# Minibinder design against an ABM domain-containing protein

The target is an ABM domain-containing protein, with this sequence: METSMETTLLAAFTGSPAPTTFIVNVIHVHPGKQEEAFAIIQDVVHYVAERKEGFLWSSLAKSTDGQTVVNVEAIQGAGSVDEFFSDPAFVEKFRKLDTVSKSEFHTYRVDDLVLPKLKTA

The starting binder has this sequence: SELSESDKIFIFGLAKKGNLKGIKKIYDDYKEANDEEAIRQLKELAEKYLKEFHPDGNSEVLKEFYKIFY

This is the structural model for those sequences.
């Protein structure tokens, strides 16, 4: 019951089913380049969000210490991390990161989603 | 010069899927730029990953790779 309610709440909040895969890019920015790197990856993710099969949502975040930007893509299904690697528009947008950062990619199977329990009246 | 960090990531994913057309597009970018060292690095890296992910000596992907790039 509680797990089912938590899954239903997550779907209602995000407008999408629970993810089965996370594709994570930890972007290690060059000194002083966090904002520029964020703008670049933000443009990339917005391009991908309308085009990627299984895309549910993405969380983009800047580290508070200024050293990284992270993109956590939530996917339903196995995900195809390389779907866009031969798309010229994607490649051009993504390559801009090379001047300001270094990407660290990881793909995760989502083994658990822990949410606080809903309060019922 | 050298193969960019982004292109190394692309080569890994493309080689894993056996997507030689995708690898060729990146190769052509460096060929147009006359970047012989980046081309050398690309061939070396792509071959490494193709052997790892498509290790069968009867694999058409690896045979086609040698035909296209060598």
């Amino acid at each position: 019951m509680e797990t089912s309610m938590e899954t239903t709440l997550l779907a209602a909040f995000t407008g999408s089913p629970a993810p089965t895969t996370f594709i994570v890019n930890v972007i290690h920015v060059h000194p002083g380049k966090q904002e520029e790197a964020f703008a670049i990856i933000q443009d990339v993710v917005h391009y991908v969000a309308e085009r990627k099969e299984g895309f549910l949502w993405s969380s983009l975040a800047k580290s508070t210490d200024g050293q990284t930007v992270v993109n956590v893509e939530a996917i339903q299904g196995a995900g195809s991390v390389d779907e866009f690697f031969s798309d010229p528009a994607f490649v051009e947008k993504f390559r801009k990161l090379d001047t300001v950062s270094k990407s660290e990619f990881h793909t995760y199977r989502v083994d658990d989603l822990v949410l606080p329990k809903l309060k019922t009246a | 010069s050298e193969l960019s960090e982004s292109d190394k990531i692309f080569i890994f994913g493309l080689a894993k899927k056996g997507n030689l057309k995708g690898i060729k597009k990146i190769y052509d970018d460096y060929k147009e730029a006359n970047d012989e060292e980046a081309i050398r690095q690309l061939k070396e890296l792509a071959e490494k990953y193709l052997k790892e992910f498509h290790p069968d000596g009867n694999s058409e992907v690896l045979k086609e790779f040698y035909k296209i790039f060598y």

Every structure and outcome here comes from computational prediction, with no binding measured in the laboratory.

1. What does Phe10→Glu, in the binder's first helix, do to the starting design? It is predicted to be damaging. Phe10 sits among the target's Phe85, Phe90, Val91 and Phe94, a nonpolar patch in a helical region. With glutamate in its place, the binder can no longer be positioned with confidence. The likely reason is that a carboxylate is costly to remove from water and cannot replace the ring's fit against these side chains. The starting design remains the parent sequence, the best so far and the basis for the next variant.

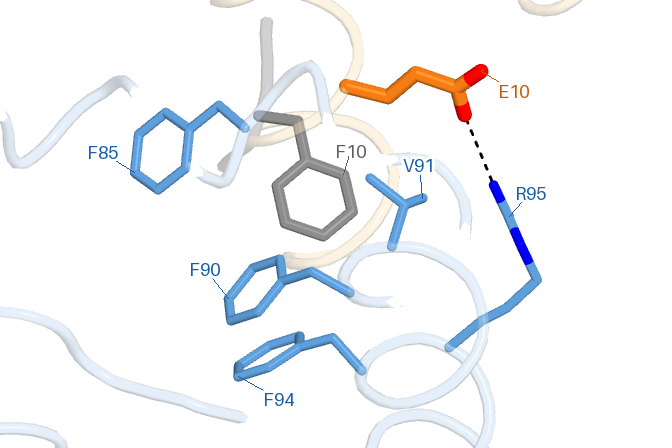
Phe10→Glu beside target Phe85, Phe90, Val91, Phe94 and Arg95, with the old side chain in gray, the new one in orange and the target's residues in blue. These views use one predicted model apiece and draw its polar contacts as dashes; the text follows the consensus of the predictions, so the two can differ.

2. How does Ile9→Lys, one position earlier in the binder, fare? The modelled interface improves. Isoleucine touches the target's Phe105, on a strand, while lysine reaches both Phe105 and Phe85. Its long hydrocarbon stem can lie along aromatic rings, and its charged tip may stay in water or interact with a ring face. The whole binder also shifts: Phe10 meets target Arg95, Leu14 meets target Ser86, and Asp7 comes close to the similarly charged target Asp98. Binder Ser6 gives up its contact with Arg95 and its backbone hydrogen bond to Asp98. The gain may therefore owe something to the new pose as well. Lys9 enters the parent sequence.

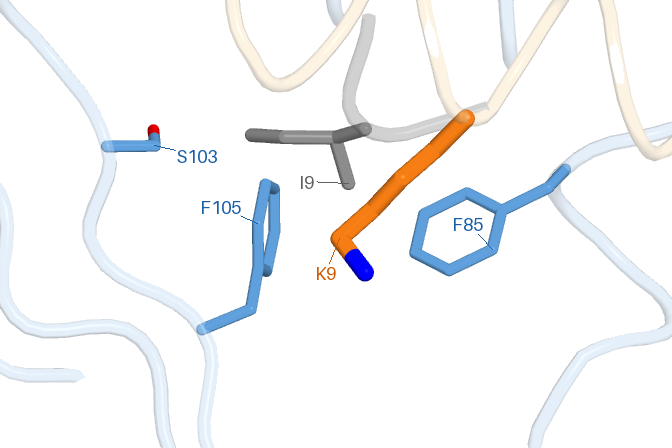
Ile9→Lys with target Phe85, Ser103 and Phe105.

3. What follows from Lys9→Leu at the same binder position? This mutation is expected to hurt. Leucine touches the same target residues, Phe85 and Phe105, so the contacts alone do not explain the difference. Since lysine outperforms both isoleucine and leucine, its reach or its positive charge may matter more than hydrophobicity here. Lys9 stays.

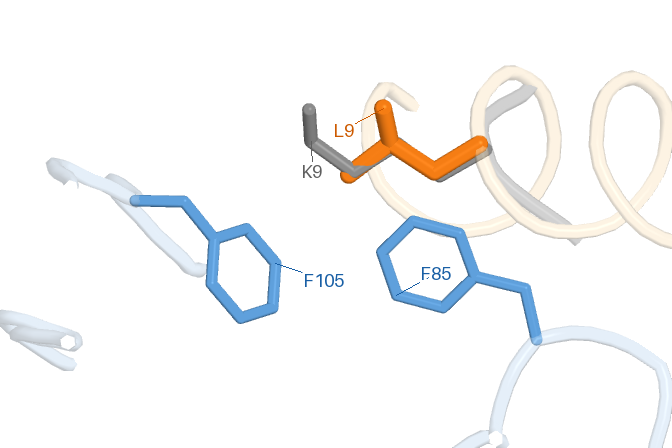
Lys9→Leu with target Phe85 and Phe105.

4. What is the effect of Gly13→Leu, a turn further along the binder's helix? The predicted effect is strongly negative. Glycine only grazes the target's Phe85 and Ser86, and the leucine variant has no reliable placement on the target. A residue with little contact can still matter: having no side chain probably lets the helix approach closely, whereas leucine would hold the surfaces apart. The parent sequence keeps Gly13.

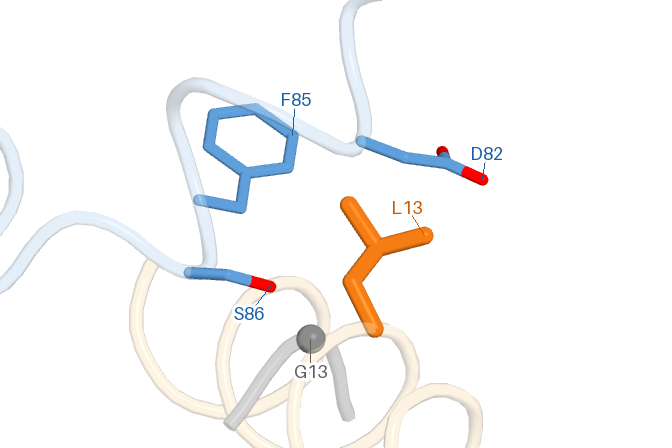
Gly13→Leu with target Asp82, Phe85 and Ser86.

5. How does the design respond to Glu5→Phe, near the start of the binder's first helix? The mutation is predicted to be advantageous. In the parent sequence, glutamate touches only the target's Phe105. Phenylalanine extends across Glu104, Phe105 and His106, and its broad, flat ring plausibly covers this strand better than a flexible, charged side chain does. Phe5 is carried forward with Lys9.

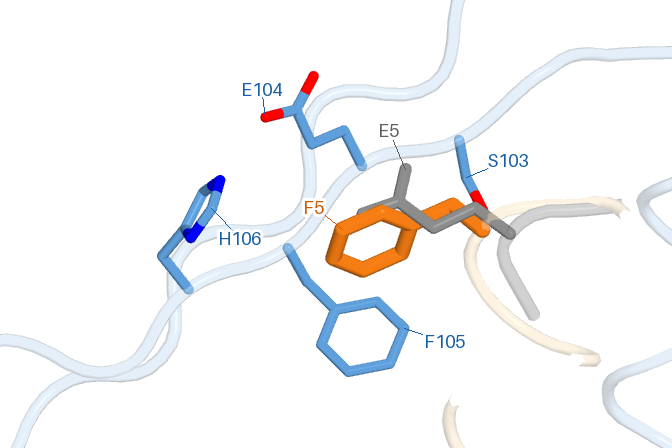
Glu5→Phe with target Ser103, Glu104, Phe105 and His106.

6. What happens with Leu14→Ala in the binder? The modelled interface deteriorates sharply. Leucine rests against the target's loop residue Ser86, and with alanine the prediction no longer settles on a dependable complex. Alanine suits a helix well, so the more likely problem is that a methyl group is too short to support this end of the interface. The variant is set aside.

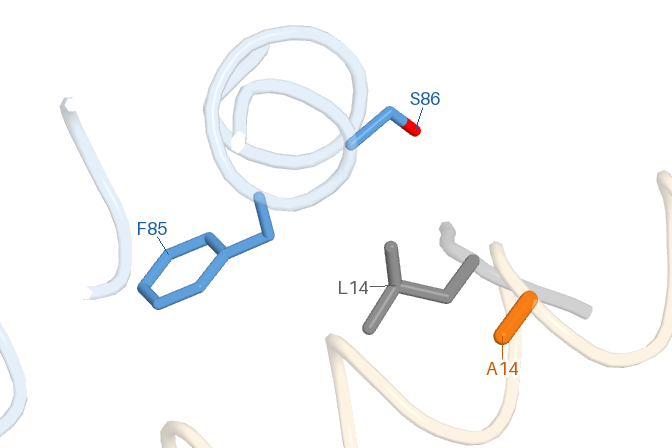
Leu14→Ala with target Phe85 and Ser86.

7. What does Phe10→Val do to the binder? It is predicted to be highly damaging. Phe10 now touches the target's Phe85, Phe90, Val91, Phe94 and Arg95, and the valine variant yields no trustworthy binding arrangement. Valine is nonpolar, but it is short and branches close to the backbone, so it probably leaves much of the ring's space empty. Together with the glutamate result, this suggests that the site needs size and shape as well as nonpolar chemistry. Phe10 is retained.

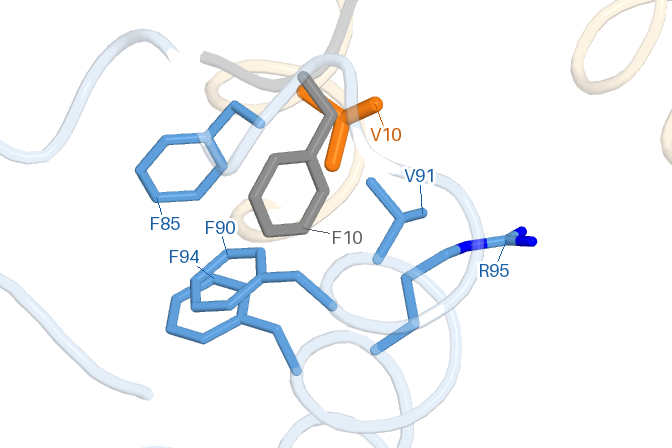
Phe10→Val with target Phe85, Phe90, Val91, Phe94 and Arg95.

8. How does Phe5→His in the binder compare with the parent sequence? It is expected to hurt considerably. Phenylalanine lies along the target's Glu104, Phe105 and His106, whereas histidine makes no consistent contact with the target. Both are aromatic, but histidine's ring is smaller and more polar, and it may be better satisfied in water than against this strand. Phe5 remains.

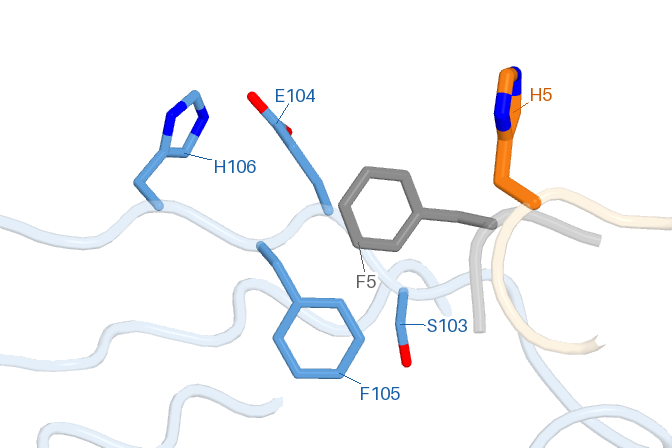
Phe5→His with target Ser103, Glu104, Phe105 and His106.

9. What comes of Leu14→Phe in the binder's first helix? The modelled interface improves greatly. Phenylalanine keeps leucine's contact with the target's Ser86 and also reaches Pro88 and Val91. Proline and valine offer hydrocarbon surfaces that suit an aromatic ring, and Val91 also borders binder Phe10, so the two rings may form a continuous nonpolar face. The progression from alanine through leucine to phenylalanine suggests that this position rewards a side chain large enough to span the gap. Phe14 joins Phe5 and Lys9 in the parent sequence.

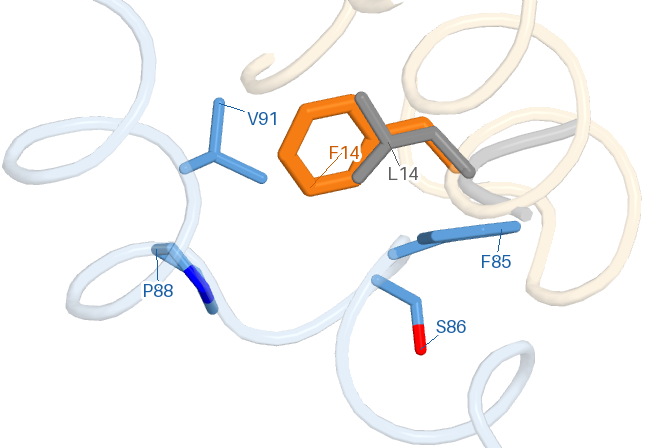
Leu14→Phe with target Phe85, Ser86, Pro88 and Val91.

10. In this parent sequence, what is the result of the binder mutation Phe5→Ile? The predicted effect is negative. Isoleucine still touches the target's Phe105 but loses Glu104 and His106. It is thoroughly hydrophobic, so the shortfall seems to be one of shape: a compact, branched side chain covers less of the strand than a flat ring. The mutation is not kept.

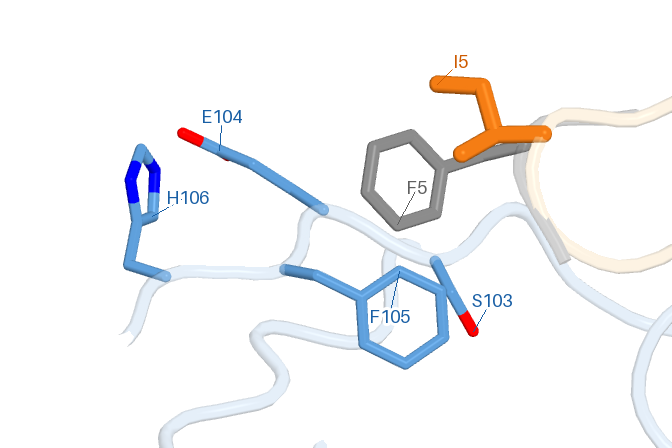
Phe5→Ile with target Ser103, Glu104, Phe105 and His106.

11. How does Phe5→Glu, which restores the binder's original residue, turn out? The modelled interface deteriorates. The ring's contacts with target Glu104, Phe105 and His106 disappear, and glutamate finds no stable partner of its own. Binder Ser6 gains a hydrogen bond to target Asp98, but this apparently does not make up for the loss. The advantage of phenylalanine over glutamate thus holds with either leucine or phenylalanine at binder position 14, and Phe5 stays.

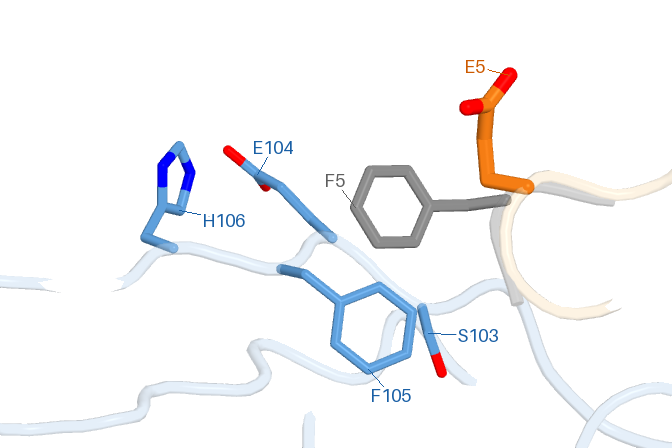
Phe5→Glu with target Ser103, Glu104, Phe105 and His106.

12. What does the binder mutation Phe10→Tyr bring? A strongly negative effect is predicted. Phenylalanine is surrounded by the target's Phe85, Phe90, Val91, Phe94 and Arg95, and with tyrosine the binder's position becomes uncertain. The only chemical difference is a hydroxyl at the ring's tip, which may lack room or a hydrogen-bonding partner in this largely nonpolar site. A charged residue, a smaller nonpolar one and a close aromatic relative have each fared worse than Phe10, which is kept.

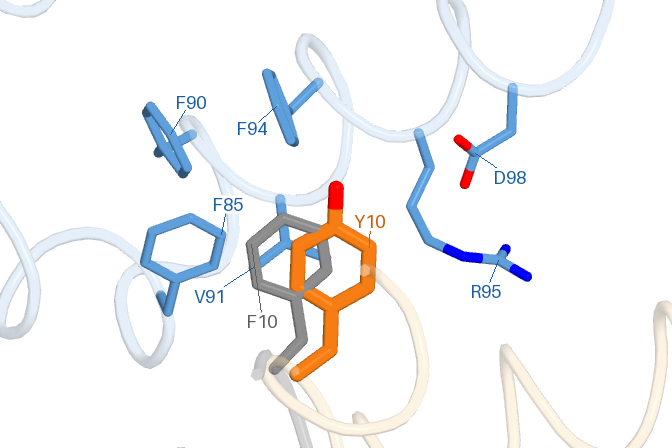
Phe10→Tyr with target Phe85, Phe90, Val91, Phe94, Arg95 and Asp98.

13. In the binder's second helix, what is the consequence of Ile26→Glu? It is predicted to be severely damaging. Isoleucine leans against the target's Arg95, and the glutamate variant gives no convincing docked structure. An acid might seem a natural partner for arginine, but arginine also has a hydrocarbon stem that suits nonpolar neighbors. Moreover, binder Asp7 and Asp29 already pair with its charge. Glutamate may crowd those acids or disturb the fit between the binder's own helices, although the uncertain structure cannot settle this. Ile26 is retained.

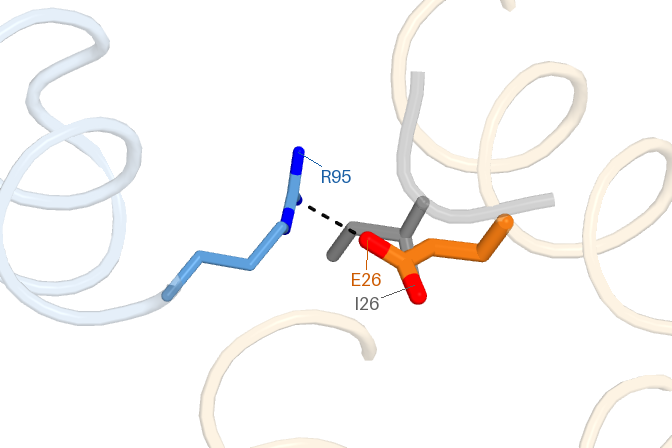
Ile26→Glu with target Arg95.

14. How does Asp29→Arg, a turn further along that binder helix, affect the design? This mutation is expected to hurt badly. Aspartate forms a salt bridge with the target's Arg95, and after the charge reversal no binding mode is predicted with confidence. The simplest reading is that an attraction has been replaced by repulsion between arginines, perhaps worsened by the extra bulk. The parent sequence keeps Asp29.

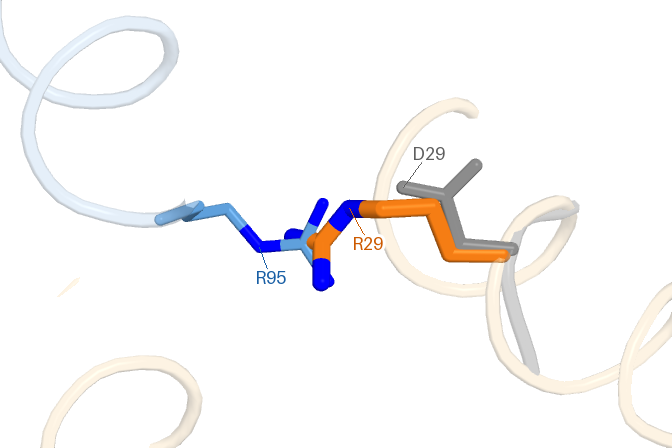
Asp29→Arg with target Arg95, the variant being superimposed on the parent's pose.

15. What is the outcome of Phe12→Arg in the binder's first helix? The predicted effect is positive. Phenylalanine only brushes the target's Asp82, whereas arginine forms a salt bridge with it. A nonpolar ring has little to offer a carboxylate, while arginine brings the opposite charge on a long, flexible side chain. The comparison with binder position 14 suggests that a ring's value depends on the surface opposite it. Arg12 is added to the parent sequence.

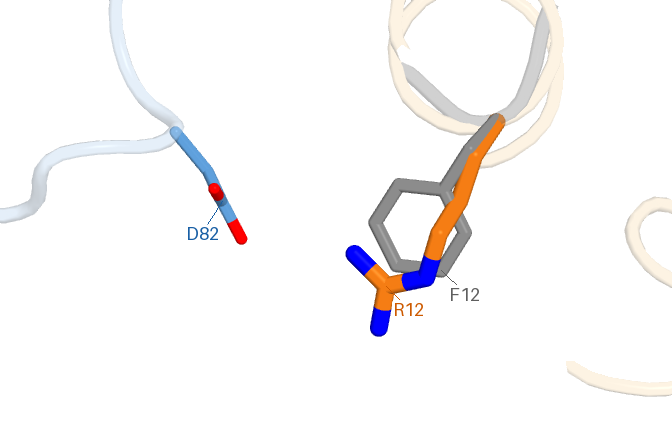
Phe12→Arg with target Asp82.

16. What does Phe5→Leu do in this version of the binder? It is predicted to be damaging. Leucine holds no lasting contact with the target, where phenylalanine spans Glu104, Phe105 and His106. Leucine and isoleucine are nonpolar without being flat, and histidine is flat but polar, so the strand appears to favor a side chain with both properties. Phe5 is kept.

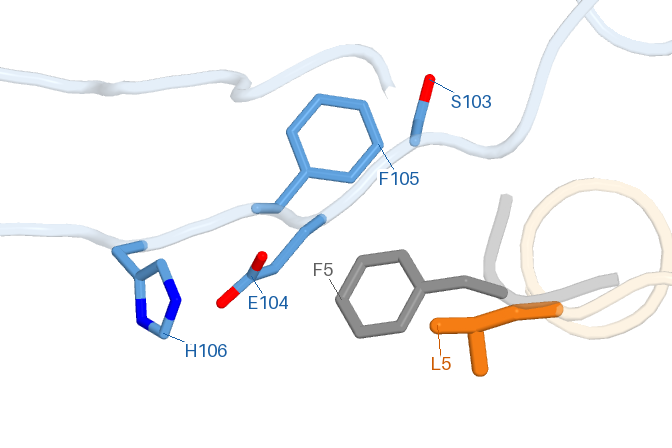
Phe5→Leu with target Ser103, Glu104, Phe105 and His106.

17. How does Asp7→Asn, in the binder's first helix, fare? The modelled interface deteriorates markedly. Aspartate touches the target's Arg95 and forms a salt bridge with it, while lying close to the negatively charged target Asp98. Asparagine removes that like-charge pairing and still touches Arg95, but a hydrogen bond replaces the salt bridge. Because the two side chains are nearly the same size, charge is the likely cause: attraction to Arg95 appears to outweigh any repulsion from Asp98. Asp7 stays.

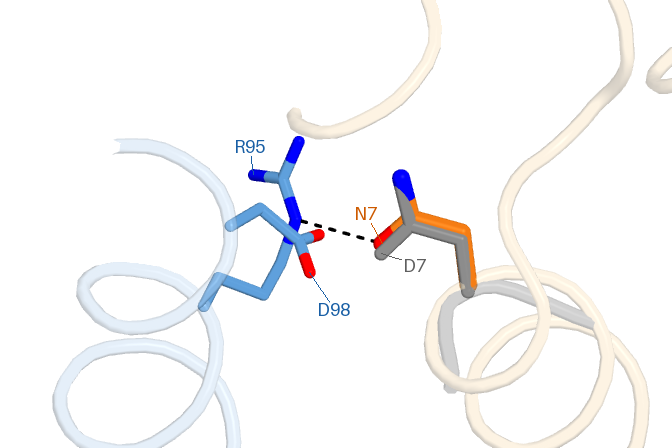
Asp7→Asn with target Arg95 and Asp98.

The best design overall is variant 15, which carries Glu5→Phe + Ile9→Lys + Phe12→Arg + Leu14→Phe. It is predicted to be a large improvement on the starting binder, and its interface is modelled with confidence.

Its sequence is: SELSFSDKKFIRGFAKKGNLKGIKKIYDDYKEANDEEAIRQLKELAEKYLKEFHPDGNSEVLKEFYKIFY

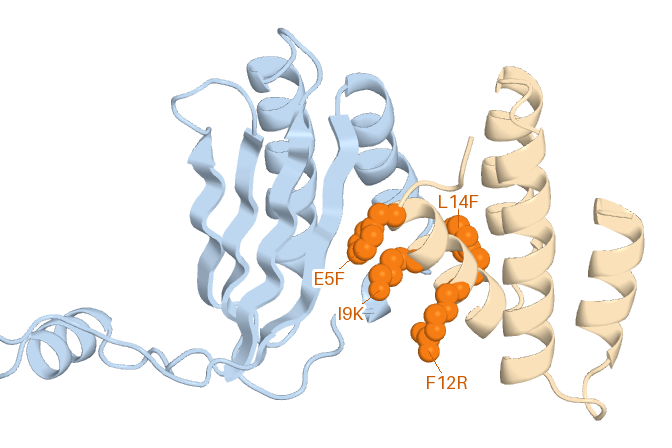
The whole final complex, with the target in pale blue, the binder in pale orange and the side chains that differ from the start as orange spheres.

For this target, the predictions favor a binder helix that presents phenylalanine at positions 5, 10 and 14. Binder Phe10 occupies the nonpolar site around target Phe85, Phe90, Val91 and Phe94, Phe14 covers target Ser86, Pro88 and Val91, and Phe5 lies along the target strand from Glu104 to His106. Between these rings, binder position 9 does best with lysine against target Phe85 and Phe105, and glycine at position 13 appears to allow a close approach.

The predictions also favor complementary charges around this nonpolar center. Target Arg95 is best served by binder Asp7 and Asp29, with the nonpolar Ile26 alongside, and target Asp82 by binder Arg12. The changes to avoid in the binder, on this computed evidence, are smaller or more polar replacements for the three rings, even tyrosine at position 10; branched nonpolar residues at position 9; bulk at position 13; an acid at position 26; and neutralizing Asp7 or reversing the charge of Asp29.